Q: The target is a tail fiber protein from Roseomonas genomospecies 6, possibly just one domain of it: MHELMGMVKLFALEFAPSGWLPCDGRKLDVKTYEALFQVLGTTYGGDGKDNFALPDLRSKQPGPSARYCIFADTGGSTEWAAR

The starting design is a 94-residue minibinder: DDEYEEYFRELFEFLQEYAYENGFELMEFKAEYDERLGLYKLTVEVEFEDEEYFFEVYVPKSTSLEDMRKIFIDVLENVLKDPWPVDFGVRKKR

Here is the predicted structure of the unmutated complex.
Amino acid sequence: MHELMGMVKLFALEFAPSGWLPCDGRKLDVKTYEALFQVLGTTYGGDGKDNFALPDLRSKQPGPSARYCIFADTGGSTEWAAR
Amino acid sequence: DDEYEEYFRELFEFLQEYAYENGFELMEFKAEYDERLGLYKLTVEVEFEDEEYFFEVYVPKSTSLEDMRKIFIDVLENVLKDPWPVDFGVRKKR
Repeated sequence: MHELMGMVKLFALEFAPSGWLPCDGRKLDVKTYEALFQVLGTTYGGDGKDNFALPDLRSKQPGPSARYCIFADTGGSTEWAAR
Repeated sequence: DDEYEEYFRELFEFLQEYAYENGFELMEFKAEYDERLGLYKLTVEVEFEDEEYFFEVYVPKSTSLEDMRKIFIDVLENVLKDPWPVDFGVRKKR
């Protein structure tokens, strides 16, 4: 089973793992993150035409070394490729 | 392996004591290695005021006990103070 698009998990890492993005409120291009946009829409911001925003969970960050990340793998590789 | 067994045992003992002191009941604590991410997935389930909650934390092998204790404290305190994070990474079980 693969991660579900838009799934949020907590990582004790300084960076998001491959396929994940930090939930830092950034704007993403709708065309590049089309599948994620279908899950989130403009719930967290953006114009819904050119861009949309991720949740911003930095204020809920538990401890200094953990952050919430959202699964946003854009595809282009198969599930058997190294990740 | 043996060094991580002691690490997880200490985390379990801390979490069990902290949960008890703060009105939580620890229902599950599990650690599994996720080979695809190269991280341990820690699954914690607690009960508070007749509601069950669980969360998962992905941790590298190098995360200090002190950092993990702070993470557990902050996650559990969010359950007490602000249910919004329950929809992200900490979920109420049905």

How does it sit on the target?

A: Every structure and binding outcome here is computed, and none is measured. The binder's third strand pairs with the target through backbone hydrogen bonds from Tyr58 to target Leu10 and Ala12. Nearby, binder Glu56 forms a salt bridge with target Lys9, and binder Leu39 rests against target Phe11 and Leu13.

On the binder's second helix, Ile71, Asp74 and Val75 gather around target Pro62. In its tail loop, Asp82 and Trp84 meet target Lys60, while binder Phe88 covers target Val8, Tyr44, Pro55 and Leu57.

Q: What would you expect F55Y to do to binding strength, if anything?

A: It is predicted to weaken it greatly. Binder Phe55, on the third strand, has no stable target contact, yet adding a hydroxyl leaves the binder without a reliable placement. The contacts don't explain this.

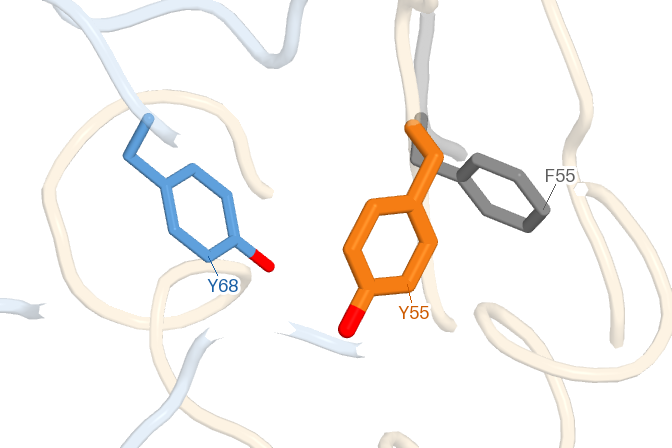
The F55Y edit near target Tyr68, with the old side chain gray, the new one orange and the target residue blue. Throughout, dashed lines are the polar contacts of just the one model drawn; a bond that most other predictions lack is treated as absent in the text.

Q: Does L37F help or harm binding?

A: Neither, really, in the prediction, so the template stays. Binder Leu37, in a loop, only grazes target Phe11, Pro17 and Trp20. Phenylalanine settles against these residues, as suits an aromatic patch, but the fuller contact brings no clear benefit.

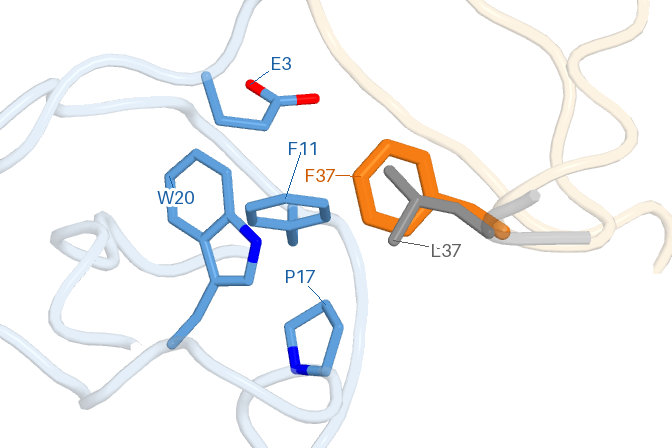
L37F beside target Phe11, Pro17 and Trp20.

Q: How does a variant with V59M and V75P compare with the template?

A: It is predicted to underperform badly. Binder Val59 lies against target Ala12 and binder Val75 against target Pro62, whereas the variant has no dependable docking position. Proline may disrupt the second helix, or methionine may crowd the strand; their effects can't be separated.

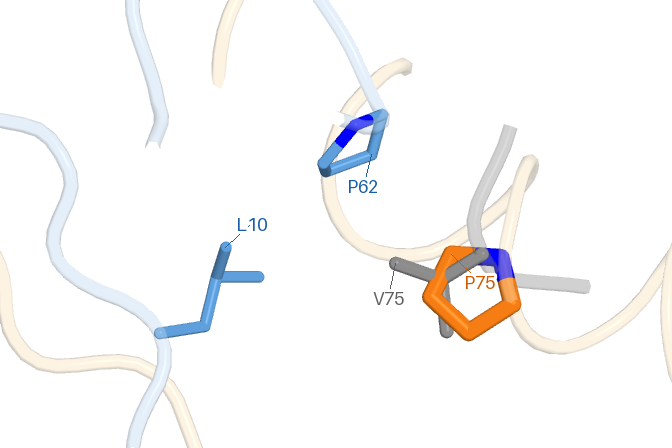
V75P with target Leu10 and Pro62.

Q: Is L37V expected to enhance or reduce affinity?

A: It is expected to reduce it sharply. The binder leucine's light touch on target Phe11, Pro17 and Trp20 gives way to an uncertain complex. Since phenylalanine is tolerated, valine may be too short, or its branching near the backbone may disturb the loop.

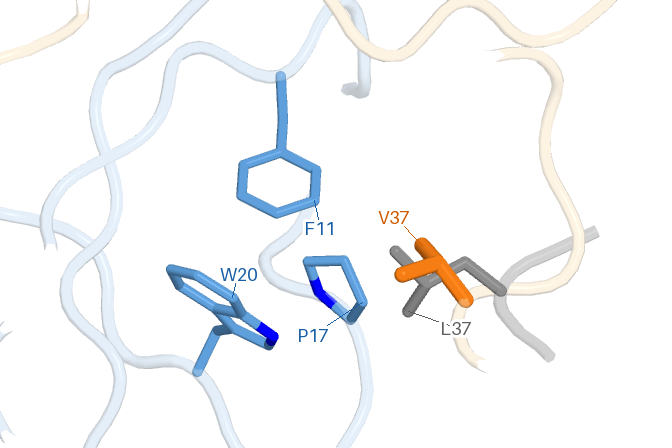
L37V facing target Phe11, Pro17 and Trp20.

Q: Do D82H and F88V together tighten or loosen the modelled complex?

A: They loosen the modelled complex severely. In the template, binder Asp82 forms a salt bridge with target Lys60, and binder Phe88 covers the hydrophobic patch around target Val8. With both charge and ring removed, no convincing arrangement emerges, and neither edit can be blamed alone.

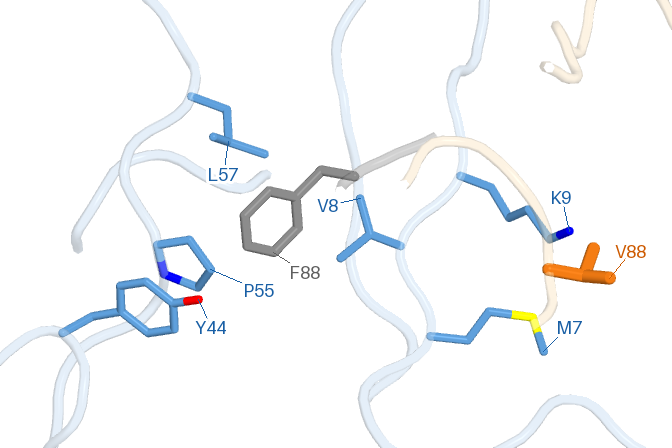
F88V, with the variant laid onto the earlier design's pose, near target Val8, Tyr44, Pro55 and Leu57.

Q: With Y58W and I71L, is binding increased, decreased or unchanged?

A: Predicted binding is greatly decreased. Binder Tyr58 lies across target Lys9 and Phe11, and binder Ile71 meets target Pro62 and Ala66. The variant can't be placed with confidence. Bulky tryptophan may upset the strand pairing, though the helix edit could also contribute.

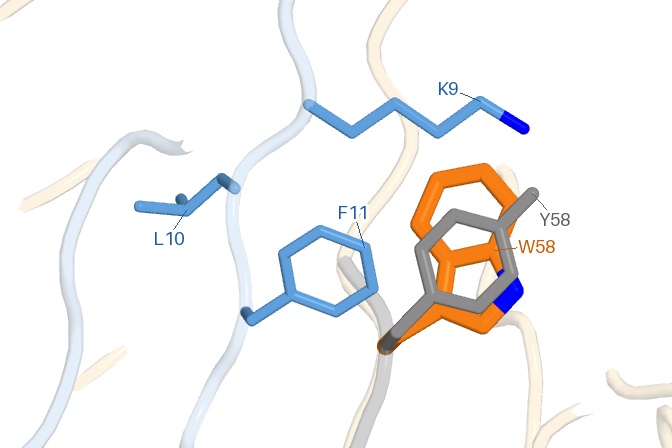
Y58W beside target Lys9, Leu10 and Phe11.

Q: What would you expect from V59A?

A: Stronger predicted binding, and this variant becomes the template. Alanine only brushes target Ala12, where valine sat against it, but binder Asn78 gains a hydrogen bond to the backbone of target Lys60. A somewhat smaller side chain on the strand may let the binder settle more favorably.

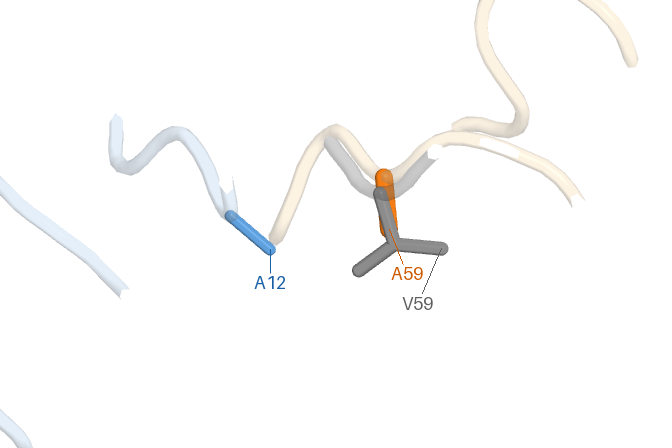
V59A next to target Ala12.

Q: Do V75T and V90P help or harm?

A: They are predicted to help, and both join the template. Binder Val75 rested on target Pro62; threonine, similar in shape but more polar, lightly touches target Leu10, Pro62 and Tyr68. Binder Ile71 loses its contact with that proline. Binder position 90 has no lasting target contact before or after, though proline might stiffen the tail. Either edit could be responsible.

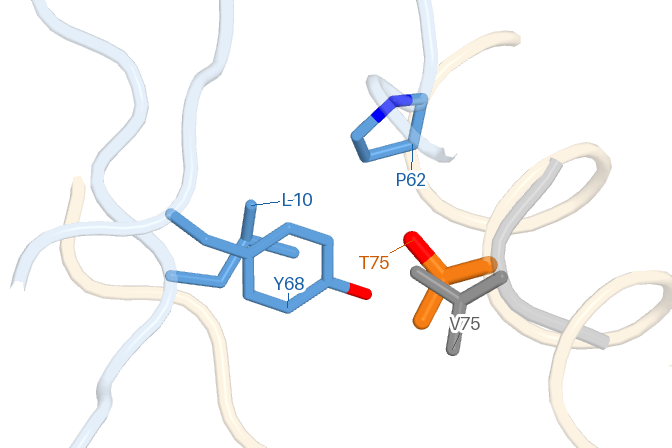
V75T among target Leu10, Pro62 and Tyr68.

Q: How do V57I and A59G fare against this template?

A: They are expected to underperform it. Binder position 57 still rests on target Leu10, and binder position 59 still skims target Ala12. Binder Pro60 comes away from that alanine, although contacts appear elsewhere with target Pro62 and Tyr68. Glycine may make the strand too flexible, but its effect isn't isolated.

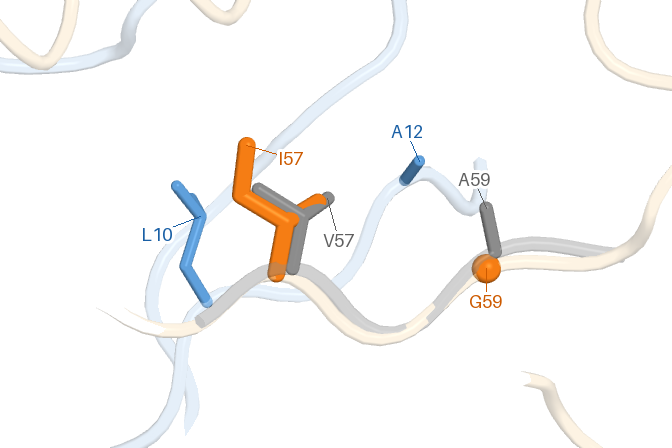
V57I and A59G with target Leu10 and Ala12.

Q: Should D74N with W84K enhance or reduce affinity?

A: The pair is expected to reduce it. Binder Asp74 hydrogen-bonds to the backbone of target Gly63; asparagine bonds to that of target Pro62 instead. Binder Trp84 leans on target Leu57 and Lys60, whereas lysine finds no steady partner, and the binder shifts. Putting a positive charge near target Lys60 may be part of the cost.

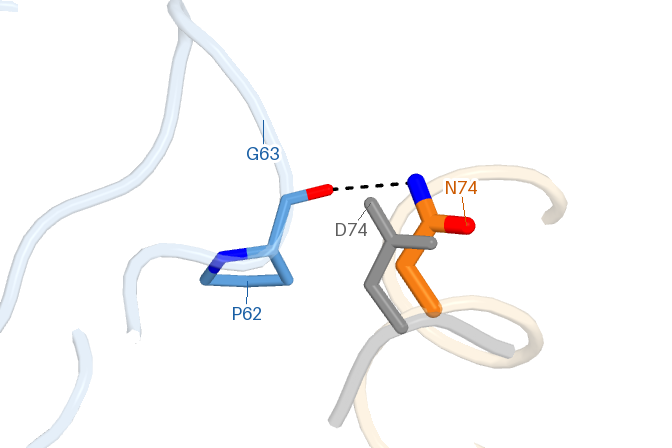
D74N beside target Pro62 and Gly63.

Q: Does Y58E tighten or loosen the complex?

A: It loosens the computed complex drastically, leaving no well-defined binding position. The binder's tyrosine ring covers target Lys9 and Phe11 while its backbone pairs with the target. Glutamate could in principle attract the lysine, but that apparently can't replace a well-fitting ring.

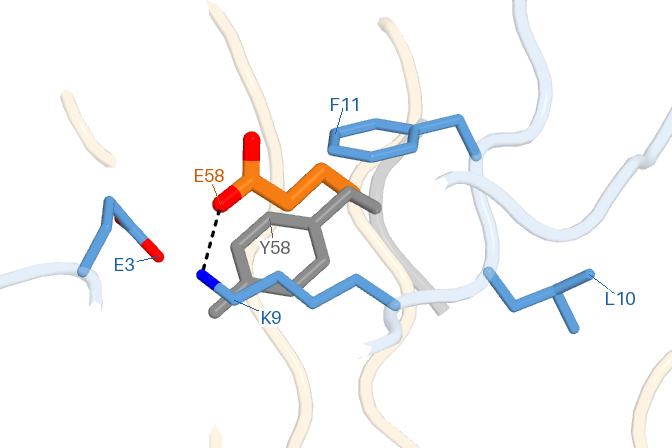
Y58E near target Glu3, Lys9, Leu10 and Phe11.

Q: How would you classify binding with W84H and D87P?

A: About unchanged in the prediction, so neither is carried forward. Histidine gives up binder Trp84's contacts with target Leu57 and Lys60. Binder Pro87 grazes the area around target Val8, Leu40 and Tyr44, where aspartate had no regular contact. Binder Val86 takes over from Phe88 against target Val8 and also reaches target Leu57, so gains may offset losses.

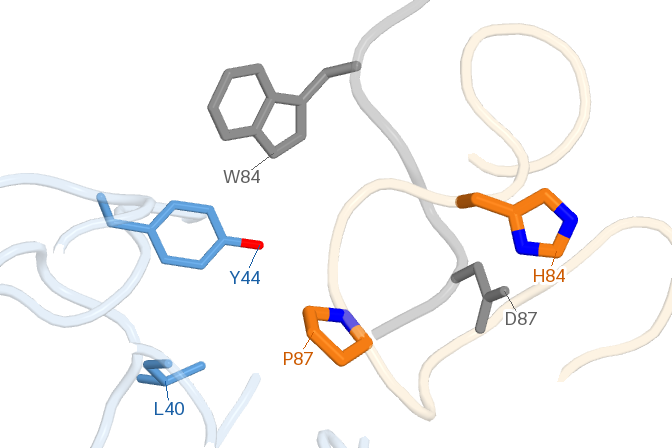
D87P and W84H, with the old binder laid onto the new pose, near target Leu40 and Tyr44.

Q: What would I71W and D74Y do to binding strength?

A: They are predicted to weaken it severely. Binder Ile71 touches target Ala66, and binder Asp74 holds the target loop at Pro62 and Gly63. The variant has no trustworthy fit, perhaps because two large rings crowd the helix where it meets this loop.

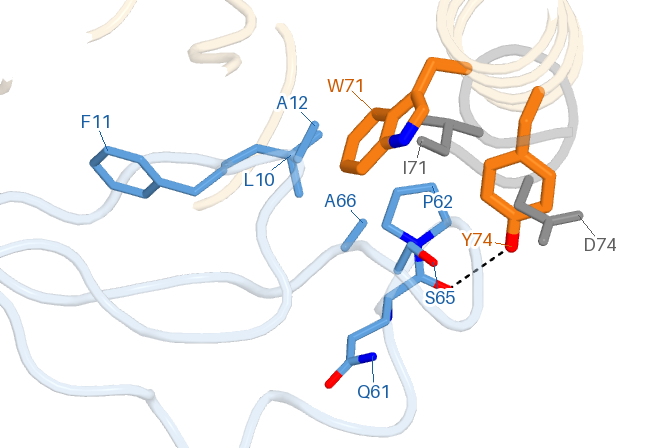
I71W and D74Y with target residues including Leu10, Pro62 and Ala66.

Q: Tell me plainly whether L37M with I71V helps or harms.

A: It harms predicted binding. Binder position 37 keeps target Phe11 but trades target Pro17 for Trp20, while binder position 71 trades target Ala66 for Pro62. Both side chains remain hydrophobic, and these exchanges don't clearly explain the decline.

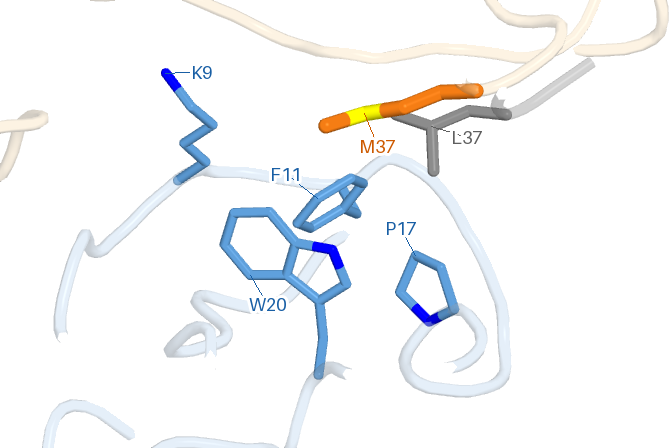
L37M with target Lys9, Phe11, Pro17 and Trp20.

Q: How does L39I with Y58W compare with the template?

A: It is expected to fall far short. Binder Leu39 and Tyr58 both press against target Phe11, and with them replaced the docking becomes unreliable. Both variants containing Y58W fare very poorly, which casts suspicion on tryptophan, though it always comes with another edit.

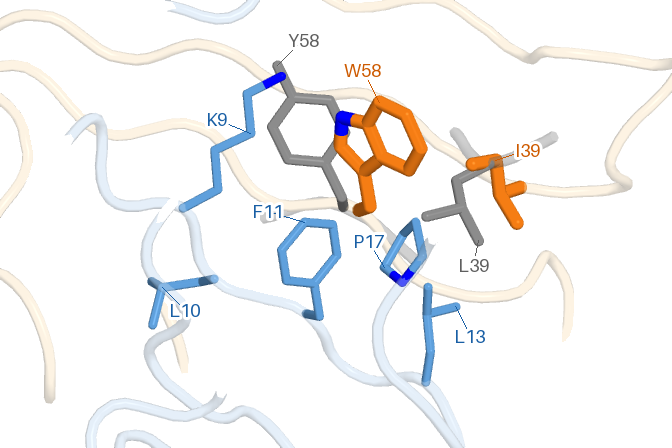
Y58W and L39I around target Lys9, Phe11 and Leu13.

Q: Are P85I and F88V together expected to enhance or reduce affinity?

A: They are expected to enhance it, and both enter the template. The binder shifts, and its Ile85 lies against target Lys60 and Tyr68, where proline had no consistent contact. In the preceding template, binder Phe88 met target Val8, Leu57 and Tyr68; valine instead nestles among target Val8, Leu40, Tyr44 and Pro55.

Binder Asn78 gains a hydrogen bond to target Tyr68, while binder Asp82 loses its salt bridge. The tail seems to fit the hydrophobic surface better. Since F88V does badly alongside D82H, its value probably depends on context.

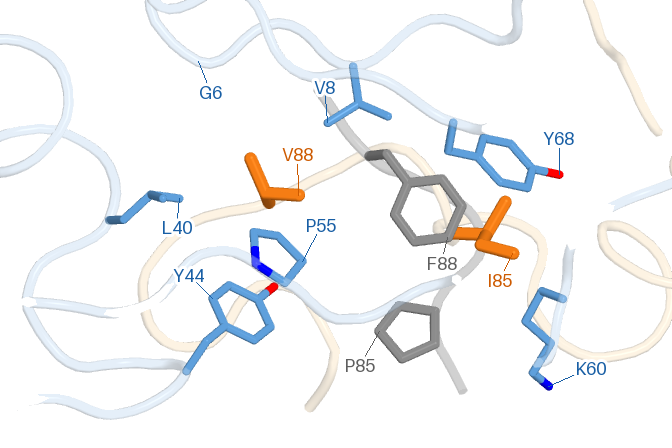
F88V and P85I, with the old binder laid onto the new pose, near target Val8, Leu40, Tyr44, Pro55, Lys60 and Tyr68.

Q: In the model, do M27L and R94N tighten or loosen the complex?

A: They loosen the modelled complex. Binder Met27 is on the first strand and Arg94 ends the chain. Neither position keeps contact with the target before or after, so the interface offers no explanation.

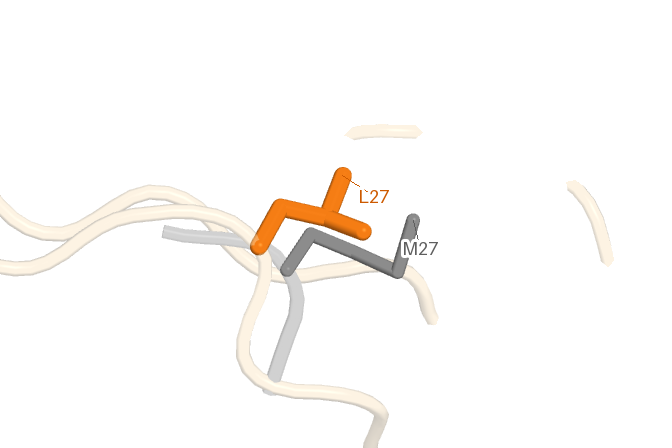
M27L, with no target residue close enough to be drawn.

Q: Is binding increased, decreased or unchanged by R36Q with L37T?

A: It is predicted to be much decreased. Binder Arg36 lies against target Trp80, whereas glutamine merely grazes target Met1. Threonine loses binder Leu37's contact with target Phe11, and farther away binder Val88 slips off target Leu40 and Tyr44. As with L37V, a short, branched side chain may suit this loop poorly, though R36Q could share the blame.

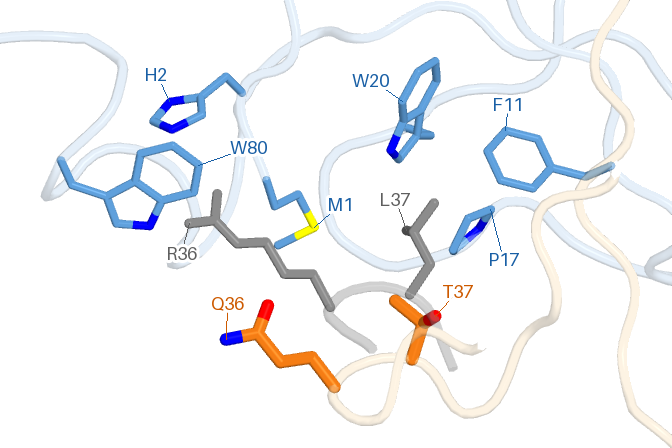
R36Q and L37T with target residues including Met1, Phe11 and Trp80.

Q: What would you expect S64T and N78F to do?

A: They are predicted to weaken binding considerably. Binder position 64 has no firm target contact either way. Binder Asn78 hydrogen-bonds to target Tyr68 and the backbone of target Lys60; phenylalanine touches both but can't form those bonds. Binder Ile85 and Val86 lose contacts, although Asp82 regains its salt bridge. The ring may be displacing the tail.

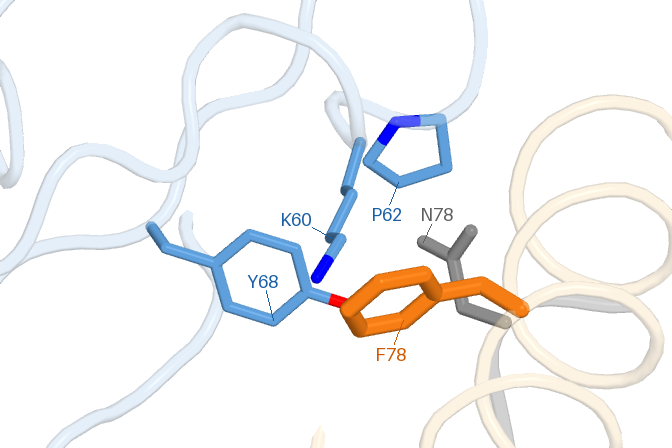
N78F beside target Lys60, Pro62 and Tyr68.

Q: Which design is best overall?

A: The one carrying V59A, V75T, P85I, F88V and V90P. It is predicted to bind far better than the start, with a confidently modelled interface. Its sequence is: DDEYEEYFRELFEFLQEYAYENGFELMEFKAEYDERLGLYKLTVEVEFEDEEYFFEVYAPKSTSLEDMRKIFIDTLENVLKDPWIVDVGPRKKR

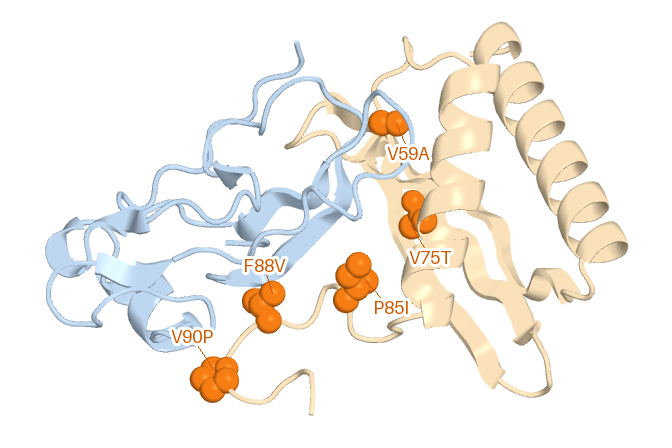
The whole final complex, with the target pale blue, the binder pale orange and the side chains that differ from the start as orange spheres.

Q: What does this target want from a binder?

A: The predictions favor a strand paired with target Leu10 and Ala12, carrying acidic Glu56, hydrophobic Val57, aromatic Tyr58 and small Ala59. Beside it, binder Leu37 and Leu39 cover target Phe11, with phenylalanine tolerated at binder position 37.

On the binder's helix, they favor Ile71 and Asp74 against target Pro62, compact Thr75 against target Leu10, and Asn78 for hydrogen bonding. In its tail, they favor aliphatic Ile85, Val86 and Val88 spread over the surface around target Val8, Tyr44 and Tyr68. The salt bridge from binder Asp82 appears dispensable.

The clearest edits to avoid are F55Y, L37V and Y58E, each very damaging on its own in the predictions. Paired edits also argue, less directly, against tryptophan at binder position 58, glycine at 59, and proline or large rings on the helix's contact face.